The target is an SRPBCC family protein from Bacillaceae: MIAFTDQIVVSKSIEETFDYASNMENSPKILANVDEVTKMTDGPIGQHTKFKEVREIRGKKAEAIIEYISFSKNKSYSARSALQGLETIYHYEFSETEGGTRIDFSCEVNTKGLKMRIIRPFFIKILKQEDSQHLTKLKDALEANS

The starting binder is a 68-residue minibinder with four helices: MSEEIKRLAEELADIMASGKSGKELDEFVKKIIDMSIDDIEKIFELAAELLGNDPHLKGFVNFMRNFR

Here is the predicted structure of the unmutated complex.
């Protein structure tokens, strides 16, 4: 079930934009609350690549495993994180535009069980507030690297 | 405001205890979804206590605290 969407245009080529966005090890440069990201799988970034993400929130470290469940170079990818009964998937689609590269983002949240169904809308509210600026921050970071 | 928080927490606990979903849940969500995260956190914390410190609700309260 799609929870929310966003879109932005970045003044960079599709290859530059995709390579920067899809390398999750760039996340600490983009998001202030991400301490580190480590690629857990060998080989180039692609389908089945896993990252360990460490965030510091209120003096506590929170770890998540994020897996790319689909990956098409310079076109799209999807990143999955799961907790017991709650699954979050971030979908990114990239297309060329006259001003550079358009990124279409959507967040999918799936739940199992009654308690997680009740929690779901409030979880989405928090994700939407946390991520309200993430495409803008990505744009700022990517465009500043030129 | 404290009285409203208590009333809403009792309503949430009743919804969860009854296992109701659909209209009653949708109406409750509409009531509180636009409240501050601080107030939503208080509602969920009190509801968790009313349900015997339900671990799913307590876990979600901790999640909310970590994003402020």
């Amino acid at each position: 079930m799609i929870a929310f969407t966003d879109q932005i245009v970045v003044s960079k080529s599709i290859e530059e934009t995709f390579d920067y966005a899809s390398n999750m090890e760039n996340s600490p440069k983009i998001l202030a609350n991400v301490d580190e990201v480590t690629k857990m799988t060998d080989g180039p970034i692609g389908q089945h690549t896993k990252f360990k993400e460490v965030r510091e929130i209120r003096g506590k470290k929170a770890e998540a495993i994020i897996e790319y469940i689909s990956f098409s170079k310079n076109k799209s990818y999807s990143a999955r994180s799961a907790l017991q009964g709650l699954e979050t998937i971030y979908h990114y689609e990239f297309s060329e535009t006259e001003g550079g590269t358009r990124i279409d983002f959507s967040c999918e949240v799936n739940t199992k069980g009654l308690k997680m169904r009740i929690i779901r809308p409030f979880f989405i509210k928090i994700l939407k507030q946390e991520d309200s600026q993430h495409l803008t921050k990505l744009k700022d970071a990517l465009e500043a690297n030129s | 405001m404290s009285e409203e928080i208590k009333r809403l927490a009792e309503e949430l606990a009743d919804i969860m205890a009854s296992g109701k979903s659909g209209k009653e849940l949708d109406e409750f969500v509409k009531k509180i979804i636009d409240m501050s995260i601080d107030d939503i956190e208080k509602i969920f914390e009190l509801a968790a206590e009313l349900l015997g410190n339900d671990p799913h609700l307590k876990g979600f309260v901790n999640f909310m605290r970590n994003f402020r």

The site centers on a helical stretch of the target, where hydrophobic I118, I119, P121, F122, F123 and I126 lie among charged K115, K125 and E130. Nearby strands and loops contribute I57, R58, K60, A62, L83 and Q84.

All structures and binding outcomes here are computed, with nothing measured at the bench. Each mutant is built on, and compared with, the best binder so far, called the template.

## Mutant 1: M16E, I32E

Q: Would one anticipate weaker binding with M16E and I32E?

A: Yes, much weaker binding is predicted. In the template, M16 rests against target K115 and I118, and I32 against target F122. The mutant has no reliable docked structure. Burying negative charges against hydrophobic side chains is probably costly, though either substitution could be responsible.

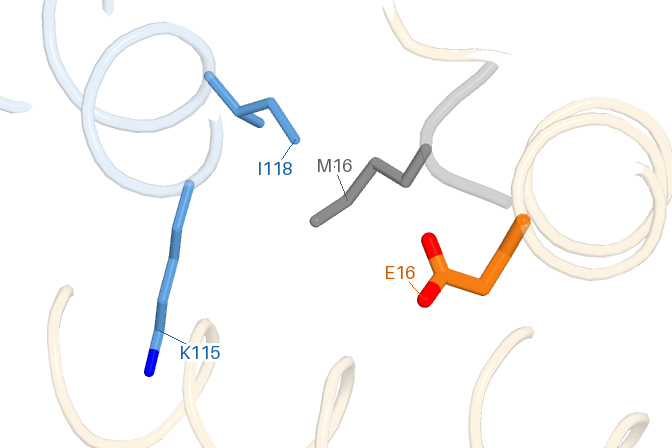
M16E near target K115 and I118, with the old side chain gray, the new one orange and target residues blue. These views use one predicted model apiece and draw its polar contacts as dashes; the text goes by what most predictions agree on, which may be fewer bonds.

## Mutant 2: I40Y, D54M

Q: Are I40Y and D54M expected to improve on the template?

A: No, they are a large predicted step backward. Binder I40 touches target F122 and K125, while D54 forms a salt bridge with target K115. Methionine cannot make that bridge, and tyrosine may be too bulky, but no dependable complex emerges to separate these explanations.

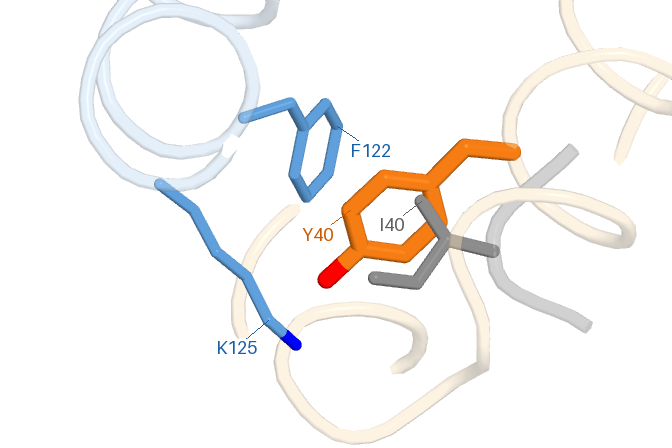
I40Y beside target F122 and K125.

## Mutant 3: M16I, N66L

Q: Is predicted binding worse or better with M16I and N66L?

A: Better. Binder I16 keeps methionine's contacts with target K115 and I118. Position 66 moves from target I57 to A62, and binder F63 picks up target L83. Leucine may suit this nonpolar strand surface better than asparagine, although neither substitution is tested alone. Both enter the template.

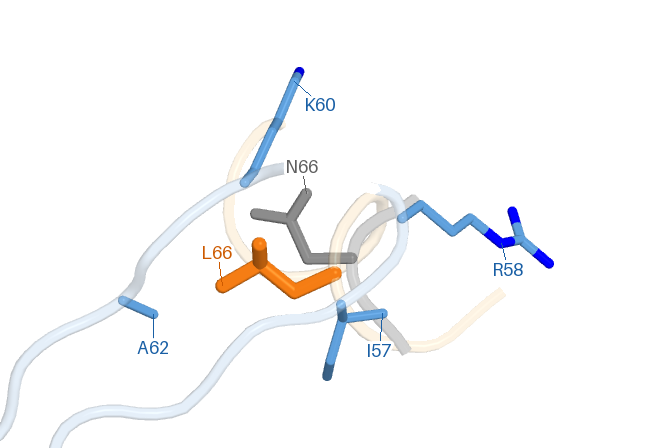
N66L among target I57, R58, K60 and A62.

## Mutant 4: K20P, S21P, F63M, L66F

Q: Would K20P, S21P, F63M and L66F leave predicted binding unaffected?

A: No, it drops sharply, with no credible docking. Binder K20 and S21 only graze the target near L114, but consecutive prolines could distort their loop. F63M also removes a ring from target L83, Q84, F123 and I126, while L66F adds bulk beside target A62. Any of these might matter.

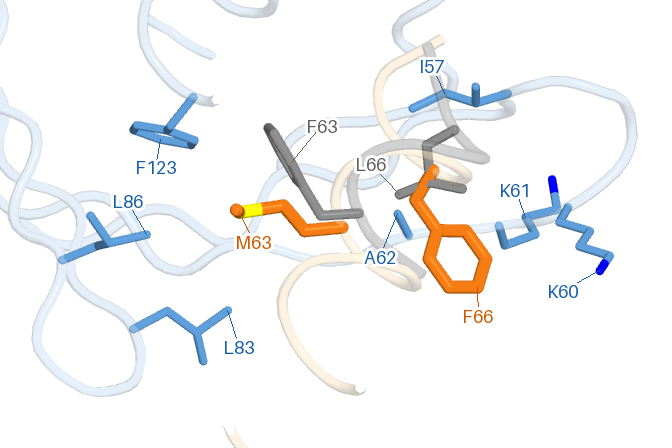
F63M and L66F near target I57, K60, A62, L83 and F123.

## Mutant 5: L25M, F60Y

Q: Do L25M and F60Y enhance binding in the model?

A: No, they greatly reduce it, and the binder's placement becomes uncertain. Binder L25 meets target I118, and F60 nestles among target I119, F122, F123 and I126. Both changes look conservative, but such oily surroundings may offer tyrosine's hydroxyl no partner.

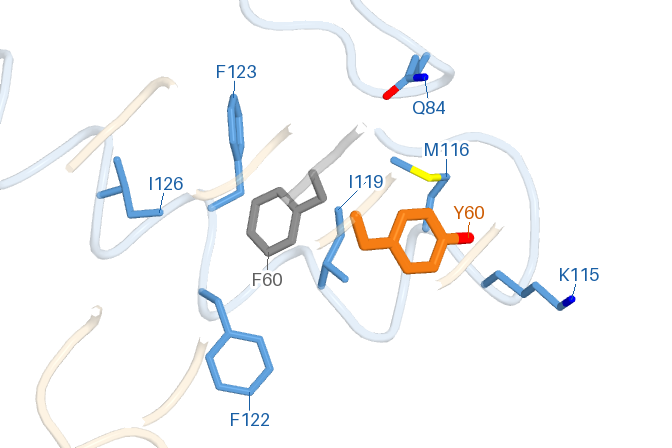
F60Y with target I119, F122, F123 and I126.

## Mutant 6: I33Y, I40Y, F60W, L66A

Q: After I33Y, I40Y, F60W and L66A, is the binder predicted to bind more or less avidly?

A: Far less avidly, it seems. Binder positions 33, 40 and 60 all border target F122, and all grow at once, while L66A shortens the side chain reaching target A62. Crowding is plausible, but there is no trustworthy structure to confirm it.

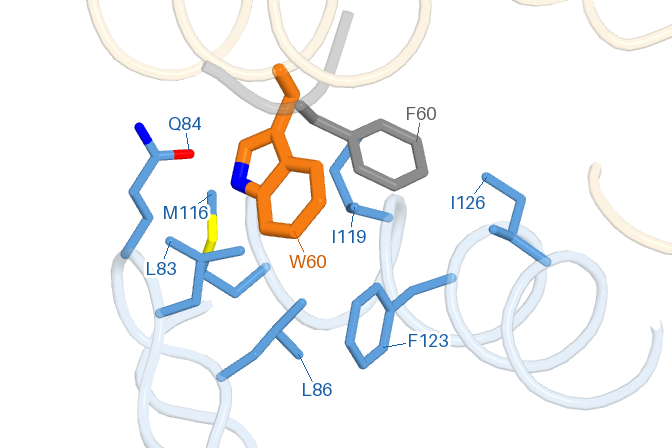
F60W near target L83, I119, F123 and I126.

## Mutant 7: S21G, L57T, G59E, F67L

Q: Should we expect weaker binding from S21G, L57T, G59E and F67L?

A: Yes, far weaker, with no settled binding mode predicted. Binder L57 covers target I119, and F67 spans target I57, I126 and E130, so smaller replacements may leave hydrophobic surface uncovered. Binder S21 and G59 make only glancing contacts, though changing them could affect the backbone.

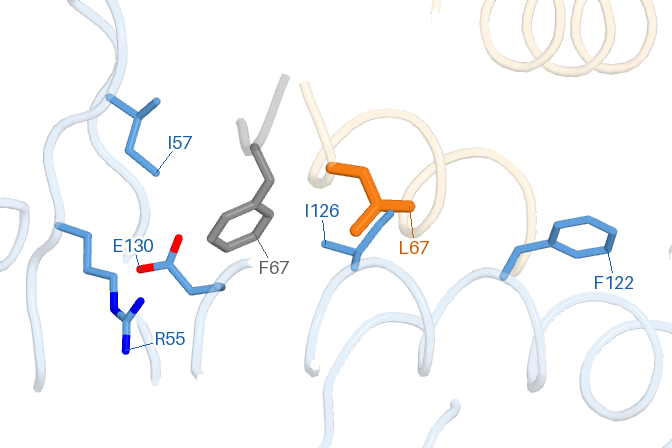
F67L, overlaid on the template's pose, near target I57, I126 and E130.

## Mutant 8: F44W, R68Q

Q: Are F44W and R68Q a predicted improvement?

A: No, they are a major setback in the model. Binder F44 sits against target F122. R68 makes a backbone hydrogen bond with target R58, despite their like charges. Glutamine would remove that repulsion, which makes the oversized tryptophan the likelier suspect, but the mutant cannot be placed reliably.

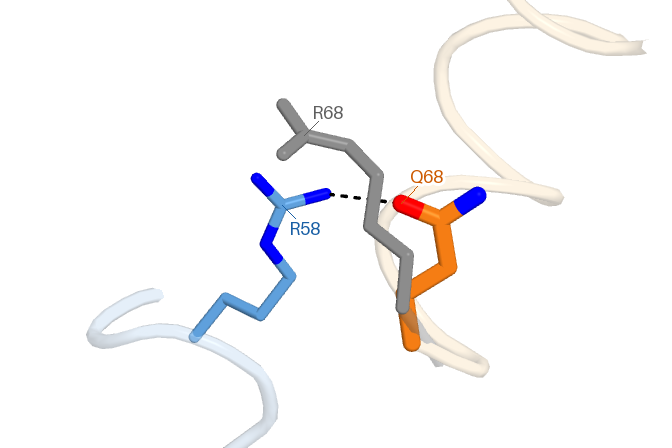
R68Q beside target R58.

## Mutant 9: L12K, R68Q

Q: Is modelled binding worse or better with L12K and R68Q?

A: Much worse, again without a convincing complex. R68Q makes the same change beside target R58. Binder L12 only brushes target I118, so its contacts explain little. Lysine there might disturb the binder's own core, though this pair cannot establish that.

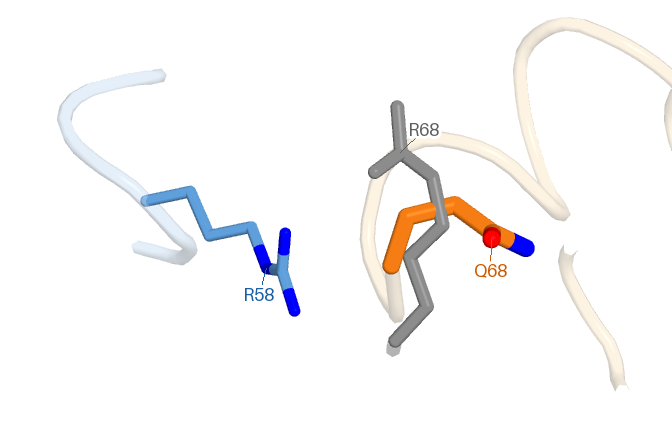
R68Q next to target R58.

## Mutant 10: F28W

Q: Is it true that F28W would leave binding unaffected?

A: No, binding is predicted to rise. Binder F28 has no consistent contact with the target, whereas W28 reaches target F122. The larger ring probably fills spare room there, outweighing a lost contact between binder F63 and target L83. This substitution earns the credit alone and joins the template.

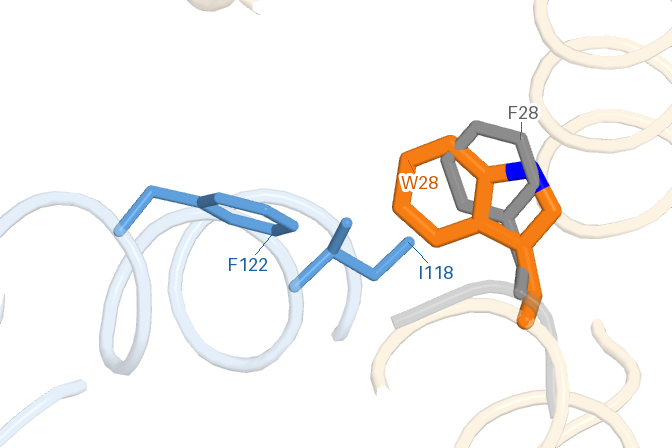
F28W with target I118 and F122.

## Mutant 11: I40Q, H56D

Q: Are I40Q and H56D predicted to enhance binding?

A: Yes, they enhance it in the model. Binder D56 keeps histidine's contacts with target K115 and M116 and adds a salt bridge to K115, a plausible source of the gain. Q40 stays against target F122 but lets go of K125.

Elsewhere, binder W28, I37 and F63 gain contacts with target I118, I126 and L83, respectively. Binder M35 loses its backbone hydrogen bond to target K125, and M64 leaves target I126. The effects cannot be separated, and both substitutions carry forward.

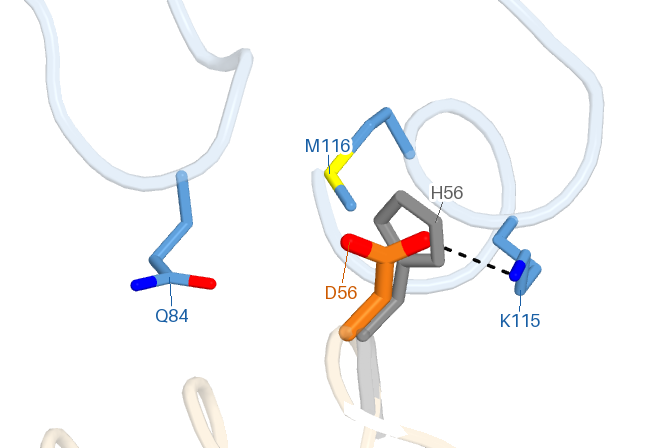
H56D near target Q84, K115 and M116.

## Mutant 12: K20R, F44Y

Q: With K20R and F44Y, is more or less avid binding expected?

A: Much less avid, and the predicted docking is unreliable. K20R preserves the charge at a position that skims target L114. F44Y adds a hydroxyl beside target F122. Since F44W also appeared in a poor mutant, position 44 may have little room to spare.

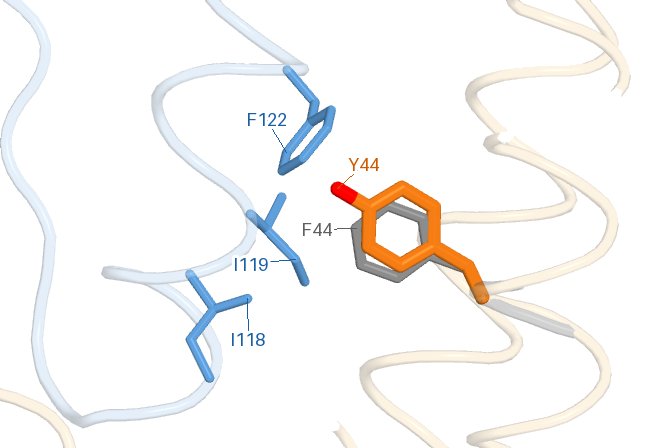
F44Y, overlaid on the template's pose, near target I118, I119 and F122.

## Mutant 13: I33F, E45A, F67Y, R68Q

Q: Would one anticipate weaker binding with I33F, E45A, F67Y and R68Q?

A: No, better binding is predicted. Binder F33 retains the contacts with target P121 and F122 and the backbone hydrogen bond to K125, and now also leans against that lysine. Y67 keeps target I57, I126 and E130, an edge that may welcome a hydroxyl. Q68 preserves the backbone hydrogen bond with target R58 while carrying no positive charge. Position 45 has no lasting target contact before or after.

All four enter the template with shared credit. R68Q is evidently tolerated here, which points toward its partners in mutants 8 and 9.

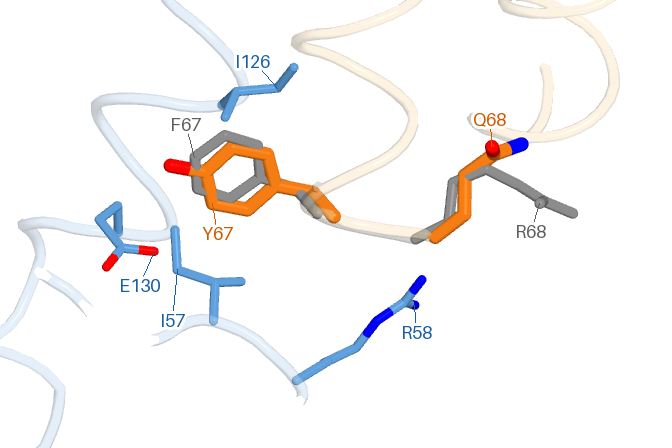
F67Y and R68Q with target I57, R58, I126 and E130.

## Mutant 14: L25G, I32V

Q: Do L25G and I32V improve predicted binding?

A: No, it is on par, and the template stays. Binder G25 nearly loses touch with target I118 and I16 leaves it, while V32 still meets target F122. New contacts may compensate: binder V29 reaches target I118, L57 reaches target K115, and D26 forms a salt bridge with target R117.

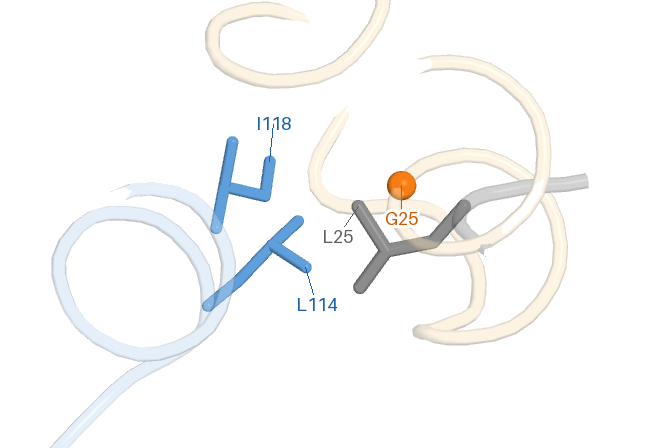
L25G near target L114 and I118.

## Mutant 15: L12Y, S21L, Q40H, F44I

Q: Is computed binding worse or better with L12Y, S21L, Q40H and F44I?

A: Far worse, with no well-defined complex. Binder L12 now rests on target I118, S21 lies at the fringe by target L114 and R117, and Q40 and F44 flank target F122. Reshaping so much together may spoil the fit, and no single substitution can be blamed.

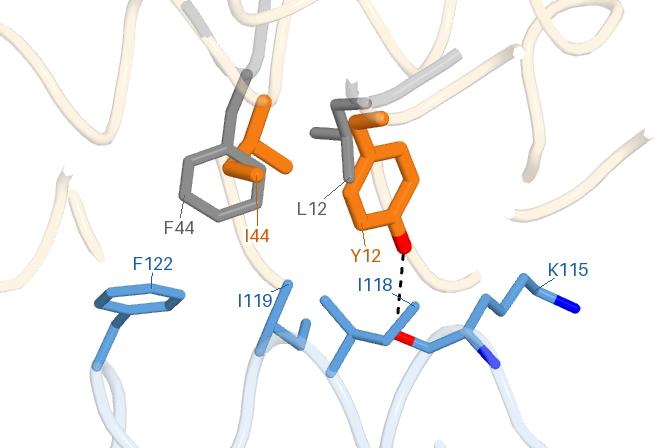
L12Y and F44I with target K115, I118, I119 and F122.

## Mutant 16: L66H

Q: Would L66H leave modelled binding unaffected?

A: No, it falls steeply, and the binder no longer docks convincingly. In this template, L66 lies against target K60. Leucine probably suits the lysine's hydrocarbon stem better than a rigid, polar ring does. This lone substitution shows that a position at the edge can matter greatly.

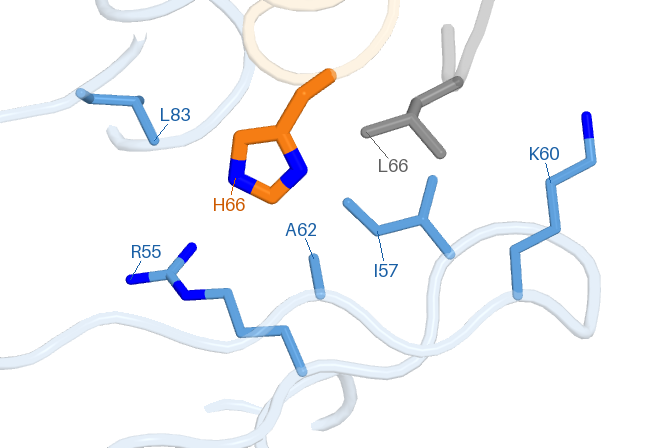
L66H, overlaid on the template's pose, near target I57, K60, A62 and L83.

## Mutant 17: D34N

Q: Is D34N expected to enhance binding?

A: No, predicted binding is essentially unaltered, so the template keeps D34. Both aspartate and asparagine only brush target K125 from a binder loop. With no salt bridge to lose, the charge seems to contribute little.

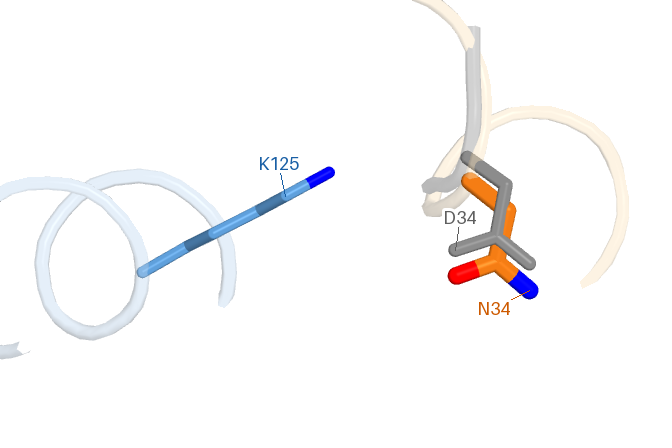
D34N beside target K125.

## Mutant 18: F60R, L66E

Q: After F60R and L66E, does the model favor more or less avid binding?

A: Far less avid, with no dependable structure. F60R puts a charge where the ring met target I119, F122 and F123, probably at a high cost. L66E could in principle pair with target K60, but any benefit fails to rescue the mutant.

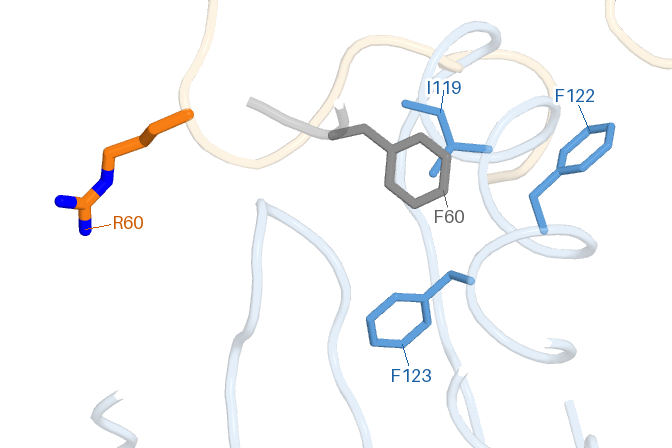
F60R, overlaid on the template's pose, with target I119, F122 and F123.

## What this target wants

The best design is mutant 13, predicted to bind far better than the start and with a confidently modelled interface. It carries M16I, F28W, I33F, I40Q, E45A, H56D, N66L, F67Y and R68Q.

Its sequence is: MSEEIKRLAEELADIIASGKSGKELDEWVKKIFDMSIDDQEKIFALAAELLGNDPDLKGFVNFMRLYQ

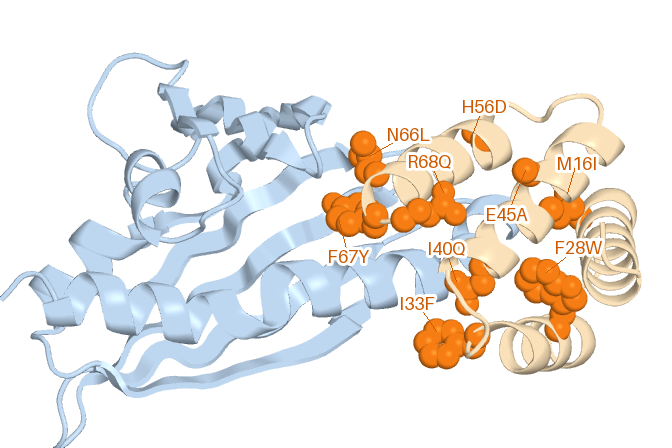
The final complex, with the target pale blue, the binder pale orange and side chains that differ from the start as orange spheres.

The predictions favor a mostly hydrophobic cradle around the target's helix. Binder W28, V29, I32, F33, F44 and F60 surround target F122 alongside Q40, with tryptophan at 28 the clearest single gain. Binder L12 and I16 cover target I118, L57 covers I119, and I37 and F63 meet I126. Keep phenylalanine at 44, 60 and 63: every mutant replacing one fares badly, although each carries other changes too.

At the rim, the predictions favor aspartates at binder 54 and 56 for target K115, leucine at 66 against the strand, an aromatic ring at 67, and neutral glutamine at 68 beside target R58. Binder 34 accepts asparagine, and 25 and 32 can shrink together.

They disfavor histidine at binder 66 and, less certainly, charges facing the hydrophobic patch, rings at 40, and extra bulk or hydroxyls at 44 and 60.